Antibody Fv variants against an Alteromonadales phosphatase-domain protein

The target is a protein from Alteromonadales that contains a phosphotyrosine protein phosphatase I domain. The site is a mostly helical surface, with adjoining loops, where charged side chains mix with nonpolar ones.

Target sequence: MNILFLCTANIQRSKTAEELFRAANKKHQYKSAGLSSKYVQKANSTLCNEEMLKWADRIYVFEQQHIDRIKEHTGDVYLPKITNLNIPDNYQYFQRELVLLLFEGTSLFH

Starting Fv: VH: QITLKESGPTLVKPTQTLTLTCTVSGFSVALYNINWIRQPPGKALEWLGVIRSDGEKYYNAAFMSRLTITKDNSKNQVVLTMNNMDPVDTATYYCARLGKLPSEDNKDYWGQGTLVTVSS VL: DIQMTQSPSSLSASVGDRVTITCKASQDDIEELAWYQQKPGKAPKLLIYDVSLRATGVPDRFSGSGYGTDFTFTISSLQPEDIATYFCQQGDSKPRTFGQGTKLEIK

A model of the two together, with the target as the first chain:
């Protein structure tokens, strides 16, 4: 499957998820991106585009605000692909607790 | 190919109700948001409101008391209704899909617009 | 509502000139700022979104910059086909609001 992780800035949560699962489960293709052009530019990370949304078979987001942003710009067309992991923006890149939450929330080991 | 086209009367008398229909081809109004925007001759664009893919509506407070946006997903149409028209409502009316994500598809899609004149 | 104050109201320049148009928002922290081109009798065309990103198919001579309340639109080398009215638009808050425009003419 083609798997996309989206958060606000693509620094902590979504980047950890991409790199973690790229190493842990080689059956899938992984990408990550941020939804805020301001924070993505500041961080020099990857901005989400509609081609990434089309490419994905499964999209993981971390908060309801991420879903709301996708709906505002592309409507409901990608919503069936989206799973909200409900992981708040209070973890650092590869923080142990974040890694554990990602393994529990995604089921990518099956 | 994506197209939007506004249709309805081009001349309306003061106090009458304007009804405009946006007919959409190339995407589903069940899956994308449709905005209504107007431009009085020689003046700035004014955003009127949006109907979202899920049917939720947001109106500009300046027009809220007399504005209704509805849609028919089966006909792929969005309808603007504006009550109590006044000569100051003379404008070109547009429907549009506004998109901001970077991609080959990341551009706005606007109808050609329809000029509605409000006069006695 | 967020007011968008645009300047200048009109501008005359020669082909090849660098053209700069400014836009000021009445509220800070604007992120969804766009620039539009509108030719007479036509619908607006999106050129720049999210302050600095070019829309699909927009030539490299068009650019945007800024942060907070102060935003700039630039045409690096004016071409004859760039005769139009240009205006900014904020999408951060409803209602979306537009600048009143800058009419650009070729000398």
């Amino acid at each position: 499957m083609n798997i996309l992780f989206l958060c606000t800035a693509n620094i902590q949560r979504s980047k950890t998820a991409e790199e973690l699962f790229r190493a842990a489960n080689k059956k899938h293709q992984y990408k990550s991106a941020g939804l805020s052009s301001k924070y993505v530019q500041k961080a020099n990370s990857t901005l989400c585009n509609e081609e990434m949304l089309k490419w994905a078979d499964r999209i993981y987001v971390f908060e309801q605000q991420h879903i709301d942003r996708i709906k505002e710009h592309t409507g409901d067309v990608y919503l069936p692909k989206i799973t909200n992991l409900n992981i708040p923006d209070n973890y650092q890149y590869f923080q142990r607790e974040l890694v554990l939450l990602l393994f529990e929330g995604t089921s990518l080991f099956h | 190919q994506i197209t939007l086209k506004e249709s309805g009367p081009t001349l309306v008398k003061p106090t009458q109700t304007l009804t405009l229909t946006c007919t959409v081809s190339g995407f589903s109004v069940a899956l994308y948001n449709i905005n209504w925007i107007r431009q009085p001759p020689g003046k700035a664009l004014e955003w009127l409101g949006v109907i979202r893919s899920d049917g939720e509506k947001y109106y500009n407070a300046a027009f809220m008391s007399r504005l209704t946006i509805t849609k028919d997903n089966s006909k792929n149409q969005v309808v603007l209704t504006m009550n109590n028209m006044d000569p100051v409502d003379t404008a070109t009316y547009y429907c549009a899909r506004l998109g901001k994500l970077p991609s080959e598809d990341n551009k706005d899609y606007w109808g050609q617009g329809t000029l509605v004149t409000v006069s006695s | 509502d967020i007011q968008m104050t645009q300047s200048p109201s009109s501008l005359s320049a020669s082909v090849g000139d660098r053209v700069t148009i400014t836009c000021k928002a009445s509220q800070d922290d604007i992120e969804e700022l766009a620039w539009y081109q509108q030719k007479p009798g036509k619908a607006p065309k999106l050129l720049i979104y999210d302050v600095s990103l070019r829309a699909t198919g927009v030539p490299d001579r068009f650019s945007g910059s800024g942060y907070g309340t102060d935003f700039t639109f630039t045409i690096s080398s004016l071409q004859p086909e760039d005769i139009a009215t240009y205006f900014c638009q904020q999408g951060d808050s409803k209602p979306r609001t537009f600048g009143q425009g800058t009419k650009l003419e070729i000398k």

All structures and effects on binding described here come from computation, not from measurement. Numbering runs sequentially along each chain, and antibody residues are marked heavy or light. At the start, CDR-H1 and CDR-H2 meet the target between K71 and V77, while CDR-H3 reaches from target H73 across to L47 and E50. The light chain contacts the target around S37 and R69.

1. The first mutant combines heavy G99N with light R96F and is expected to be a much stronger binder than the start. Heavy N99 packs against target H73, which the glycine only grazed, while light F96 gives up the arginine's salt bridge to target E72. Nearby, heavy K100 gains a backbone hydrogen bond to target H73, and heavy L101 shifts from that histidine onto target E50 and L53. A better seated CDR-H3 may be the reason, but neither mutation is tested alone. Both are carried forward.

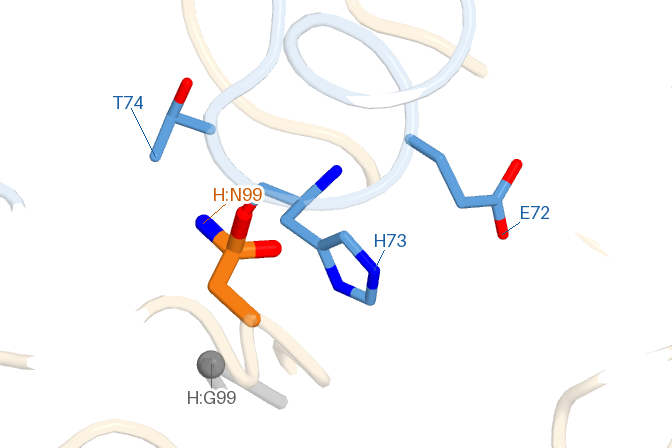
Heavy G99N beside target E72, H73 and T74, with the old side chain in gray, the new one in orange and target residues in blue. The close-ups each come from a single predicted structure, whose polar contacts are dashed; the text follows the consensus of the predictions, so the two can differ.

2. Heavy P102S is predicted to weaken binding greatly relative to the best design so far. Serine keeps the backbone hydrogen bond with target E50 and the contact with target N49, but lacks proline's packing against target L47. Heavy L101 also leaves target E50. The proline ring probably supplies both nonpolar surface and a restraint on the loop's shape, and it is retained.

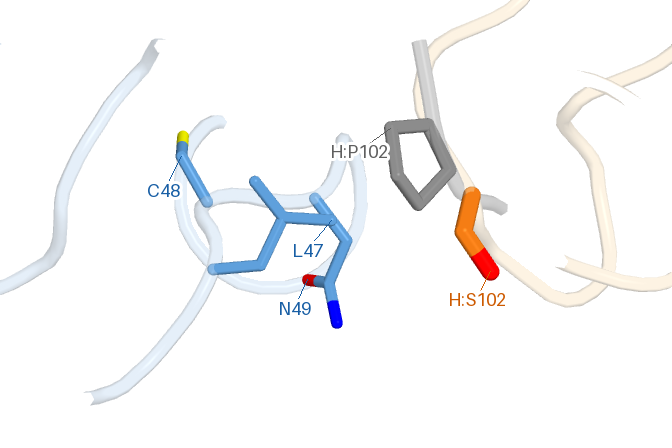
Heavy P102S with target L47, C48 and N49.

3. With heavy S103K and light L53N, the modelled interface deteriorates sharply. Heavy S103 had formed a hydrogen bond to target E51, and light L53 had lain at the fringe of target S37, Q41 and L47. The mutant cannot be placed reliably on the target, so its contacts offer no explanation. Neither mutation is kept.

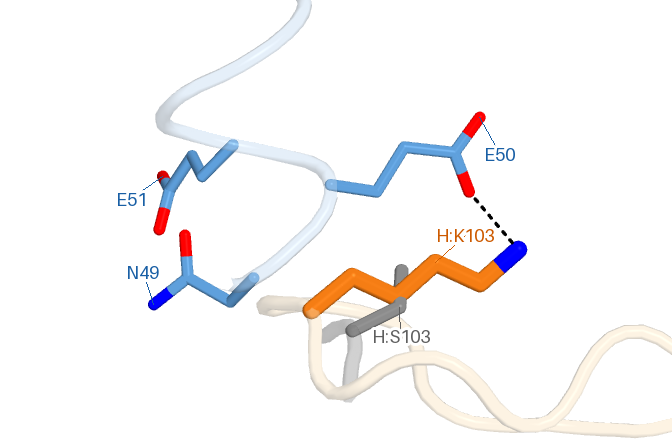
Heavy S103K near target N49, E50 and E51.

4. Heavy P102L is expected to give a far weaker binder. Leucine preserves the backbone bond with target E50 but trades target L47 and N49 for C48, L53 and H73. Heavy L101 loses its hold on target E50 and L53, and heavy E104 loses a backbone hydrogen bond to target E51. The new leucine seems to compete with its neighbour for space, and it is dropped.

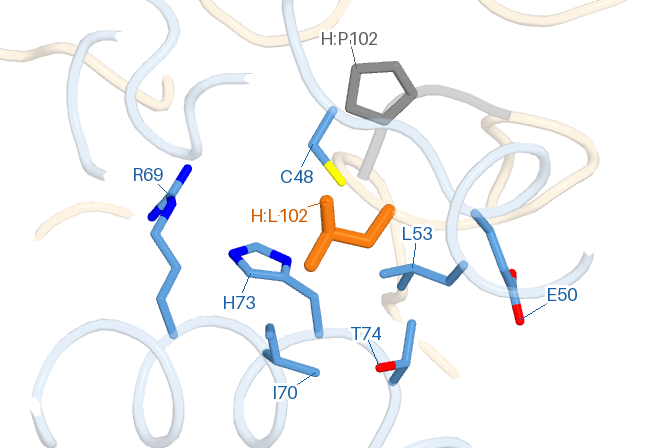
Heavy P102L among target C48, E50, L53 and H73, with the old binder laid onto the new pose.

5. Light L53S is predicted to weaken binding severely and is set aside. The leucine makes only glancing contact with target S37, Q41 and L47, yet with serine no dependable arrangement of the complex emerges. Leucine may shelter the edge of the interface or support CDR-L2, though its contacts alone do not account for so large an effect.

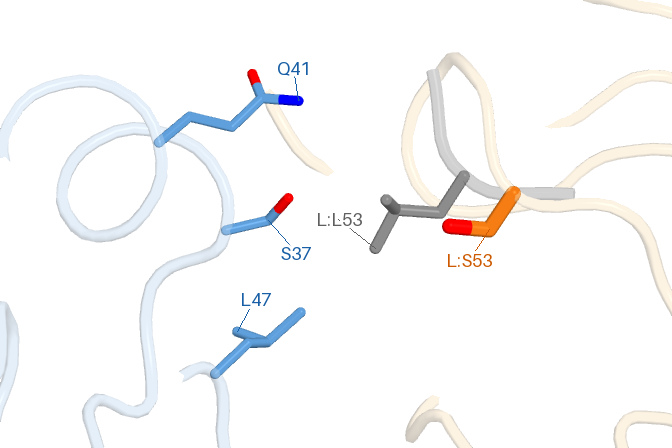
Light L53S with target S37, Q41 and L47.

6. With light E31K, the modelled interface deteriorates. Glutamate hydrogen-bonds to target S36 and rests against target K38, whereas lysine finds no lasting partner. A positive charge is plausibly unwelcome beside the target's own lysine, and the glutamate stays.

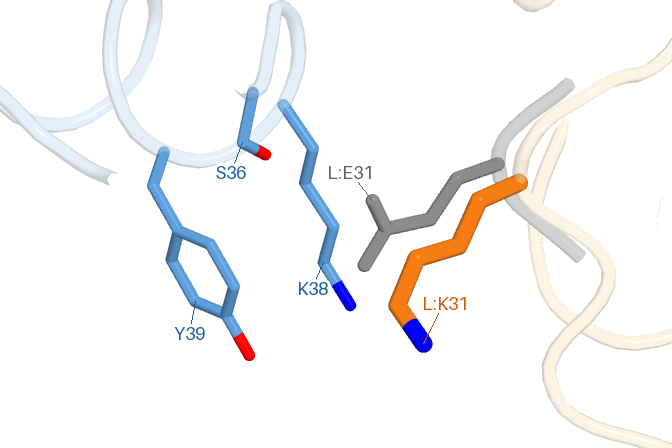
Light E31K beside target S36, K38 and Y39.

7. The heavy N33H mutant is expected to be a weaker binder. Asparagine hydrogen-bonds to the backbone of target K71 and E72; histidine keeps the former bond but only packs against the latter residue. The backbone bond from heavy K100 to target H73 also goes, as does the salt bridge from light D50 to target R69. The compact amide appears to fit this backbone better than a ring, and is retained.

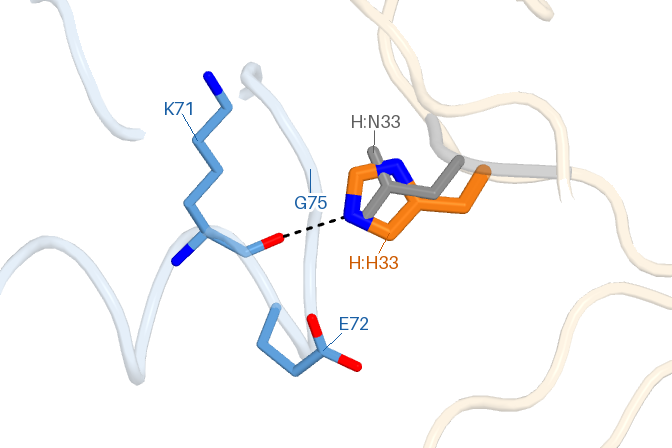
Heavy N33H with target K71, E72 and G75.

8. Together, heavy N99E and heavy P102V are predicted to weaken binding greatly. They replace residues that packed against target H73 and against target L47 and N49, respectively. The resulting complex is too uncertain for new contacts to be read. Loss of the proline would fit the earlier mutants, but the added charge may also contribute. Both are discarded.

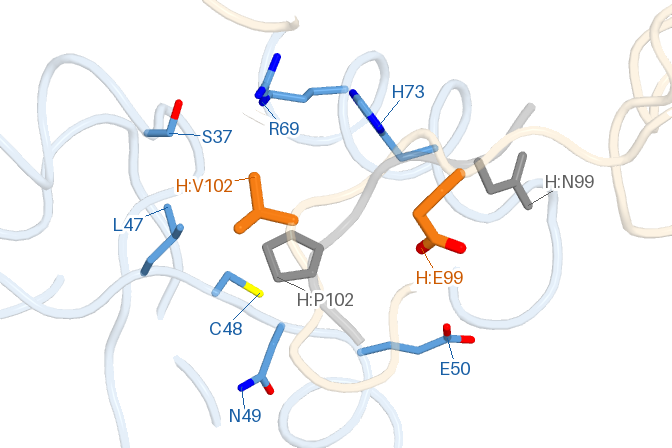
Heavy P102V and heavy N99E near target L47, N49, E50 and H73.

9. With heavy S53G, the modelled interface improves. Serine had packed against target D76 and hydrogen-bonded to its side chain and backbone. Glycine hardly reaches that residue, but neighbouring heavy D54 gains a backbone hydrogen bond to it. Removing the side chain may let CDR-H2 settle more comfortably, outweighing the lost bonds. This becomes the best design so far.

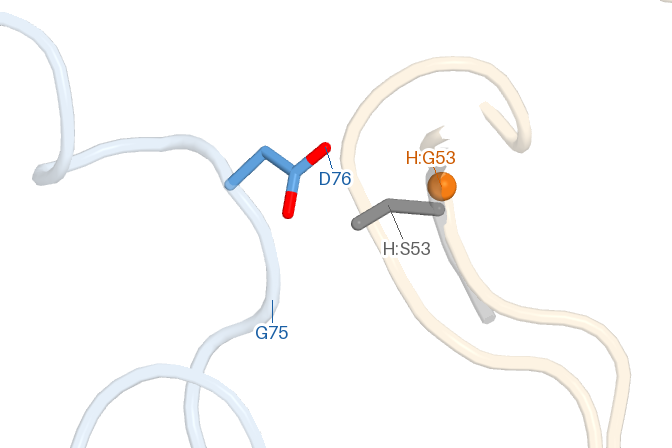
Heavy S53G beside target G75 and D76.

10. Light L53N, now on its own, is expected to give a weaker binder and is not kept. Asparagine makes no persistent contact where leucine brushed the target. Hydrogen bonds from light D50 to target S37 and from heavy S103 to target E51 disappear. As with serine, a polar residue here seems to support the surrounding interface less well.

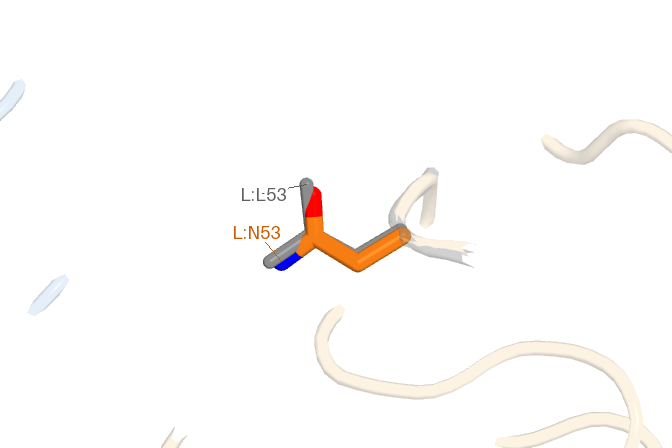
Light L53N, with the old binder laid onto the new pose and no target residue close enough to be drawn.

11. Pairing heavy K100Y with heavy E104K is predicted to weaken binding. Both positions keep their backbone hydrogen bonds, to target H73 and E51 respectively. Tyrosine adds packing against the histidine, and lysine removes a close approach of negative charges. These changes look favorable, so the contacts do not explain the result. The pair is dropped.

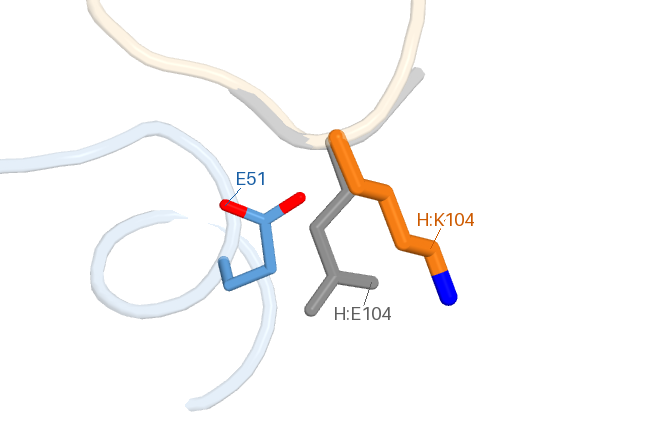
Heavy E104K next to target E51.

12. With heavy P102F, the modelled interface deteriorates greatly. Phenylalanine only skims target C48 and N49, losing proline's packing and the backbone bond with target E50. Heavy L101 comes away from target E50 and L53, and heavy E104 loses its backbone bond to target E51. The bulky ring probably dislodges the loop, and proline again stays.

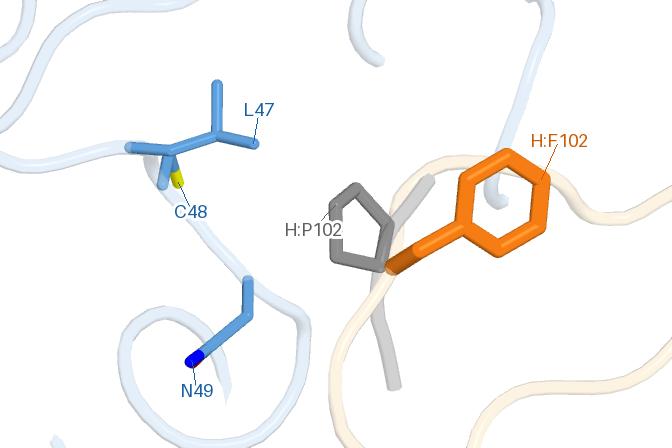
Heavy P102F with target L47, C48 and N49.

13. Heavy R52Y is predicted to strengthen binding. Arginine formed a salt bridge with target E72 but sat close to the positive charge of target K71. Tyrosine lies against both residues and hydrogen-bonds to the glutamate, which light F96 now packs against too. A neutral aromatic with a hydroxyl likely suits these adjacent opposite charges by bonding to one without repelling the other. The mutation is carried forward.

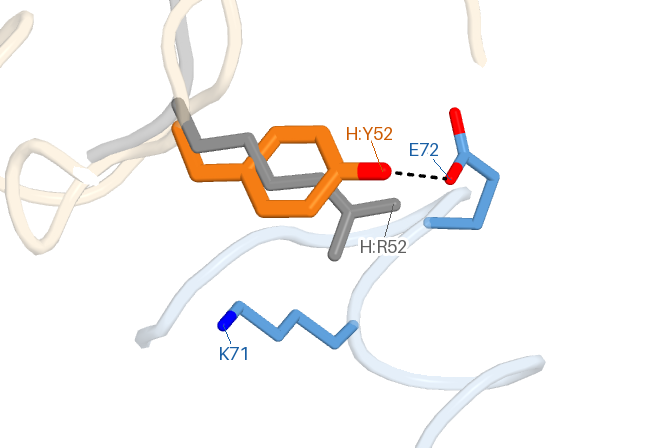
Heavy R52Y beside target K71 and E72.

14. The mutant with heavy K100F and heavy E104R is expected to be a weaker binder than the best design so far, and is set aside. Backbone bonds and packing with target H73 and E51 persist, and the like-charge pairing with the latter is gone, so the contacts give no clear cause. As in mutant 11, an aromatic and a positive residue arrive together, and their effects cannot be separated.

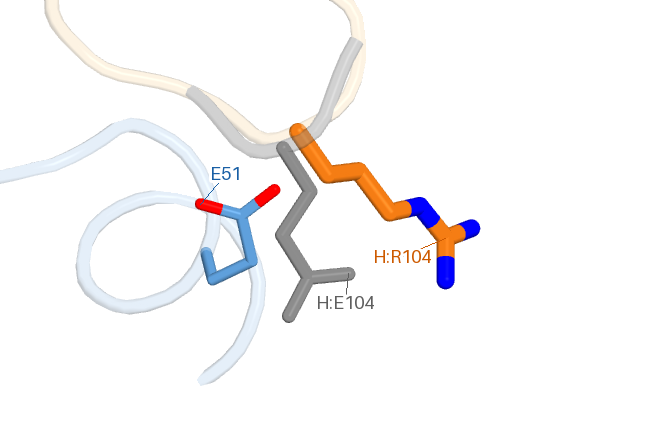
Heavy E104R next to target E51.

15. Heavy L31T with light D50L leaves predicted binding about the same. Threonine keeps the backbone bond with target D76 and the contact with target V77, and adds packing against the aspartate. Light L50 still touches target S37 but loses the hydrogen bond to it and the salt bridge to target R69. Elsewhere, heavy Y32 and L101 leave target T74, while light D29 gains a salt bridge to target K38. Gains and losses may cancel, and neither mutation is kept.

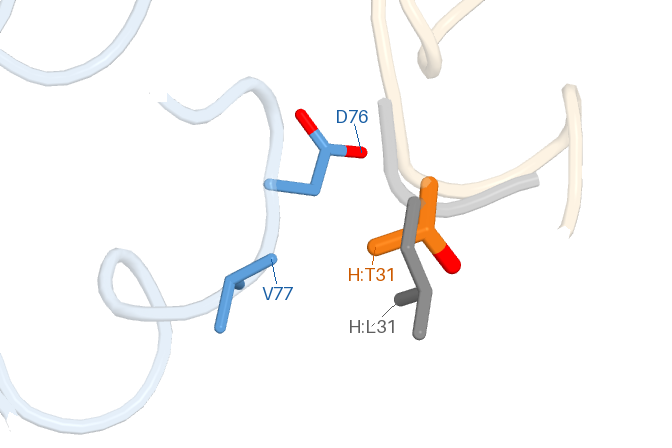
Heavy L31T with target D76 and V77.

The best design overall is mutant 13, which carries heavy R52Y, S53G and G99N with light R96F. It is expected to be a much stronger binder than the start, and its interface is predicted with confidence.

Final Fv: VH: QITLKESGPTLVKPTQTLTLTCTVSGFSVALYNINWIRQPPGKALEWLGVIYGDGEKYYNAAFMSRLTITKDNSKNQVVLTMNNMDPVDTATYYCARLNKLPSEDNKDYWGQGTLVTVSS VL: DIQMTQSPSSLSASVGDRVTITCKASQDDIEELAWYQQKPGKAPKLLIYDVSLRATGVPDRFSGSGYGTDFTFTISSLQPEDIATYFCQQGDSKPFTFGQGTKLEIK

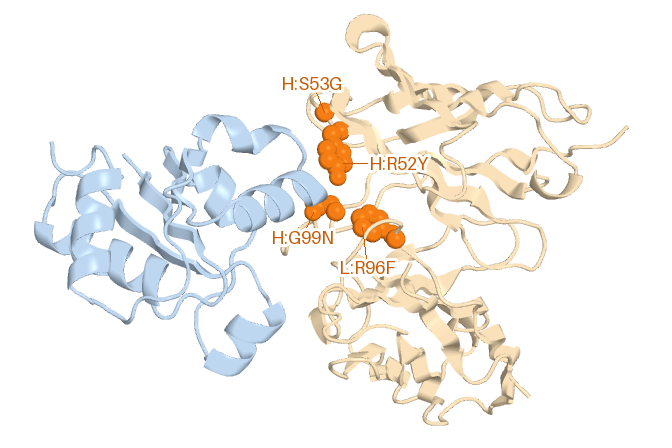
The whole final complex, with the target in pale blue, the binder in pale orange and side chains that differ from the start as orange spheres.

Against this target, the predictions favor a CDR-H3 with proline at heavy 102, lying against target L47 and N49, and leucine at heavy 101, covering target E50, L53, H73 and T74. Heavy N99 and light F96 are favored as a pair. Around target K71 and E72, they favor a small amide at heavy 33 to bond with the backbone, and tyrosine over arginine at heavy 52. Glycine is preferred to serine at heavy 53, beside target D76. On the light chain, the preferences are an acidic residue at 31, near target K38, and nonpolar leucine at 53, despite its sparse contacts.

The predictions argue against replacing heavy P102, putting histidine at heavy 33, reversing the charge at light 31, making light 53 small and polar, or combining an aromatic at heavy 100 with a positive residue at heavy 104.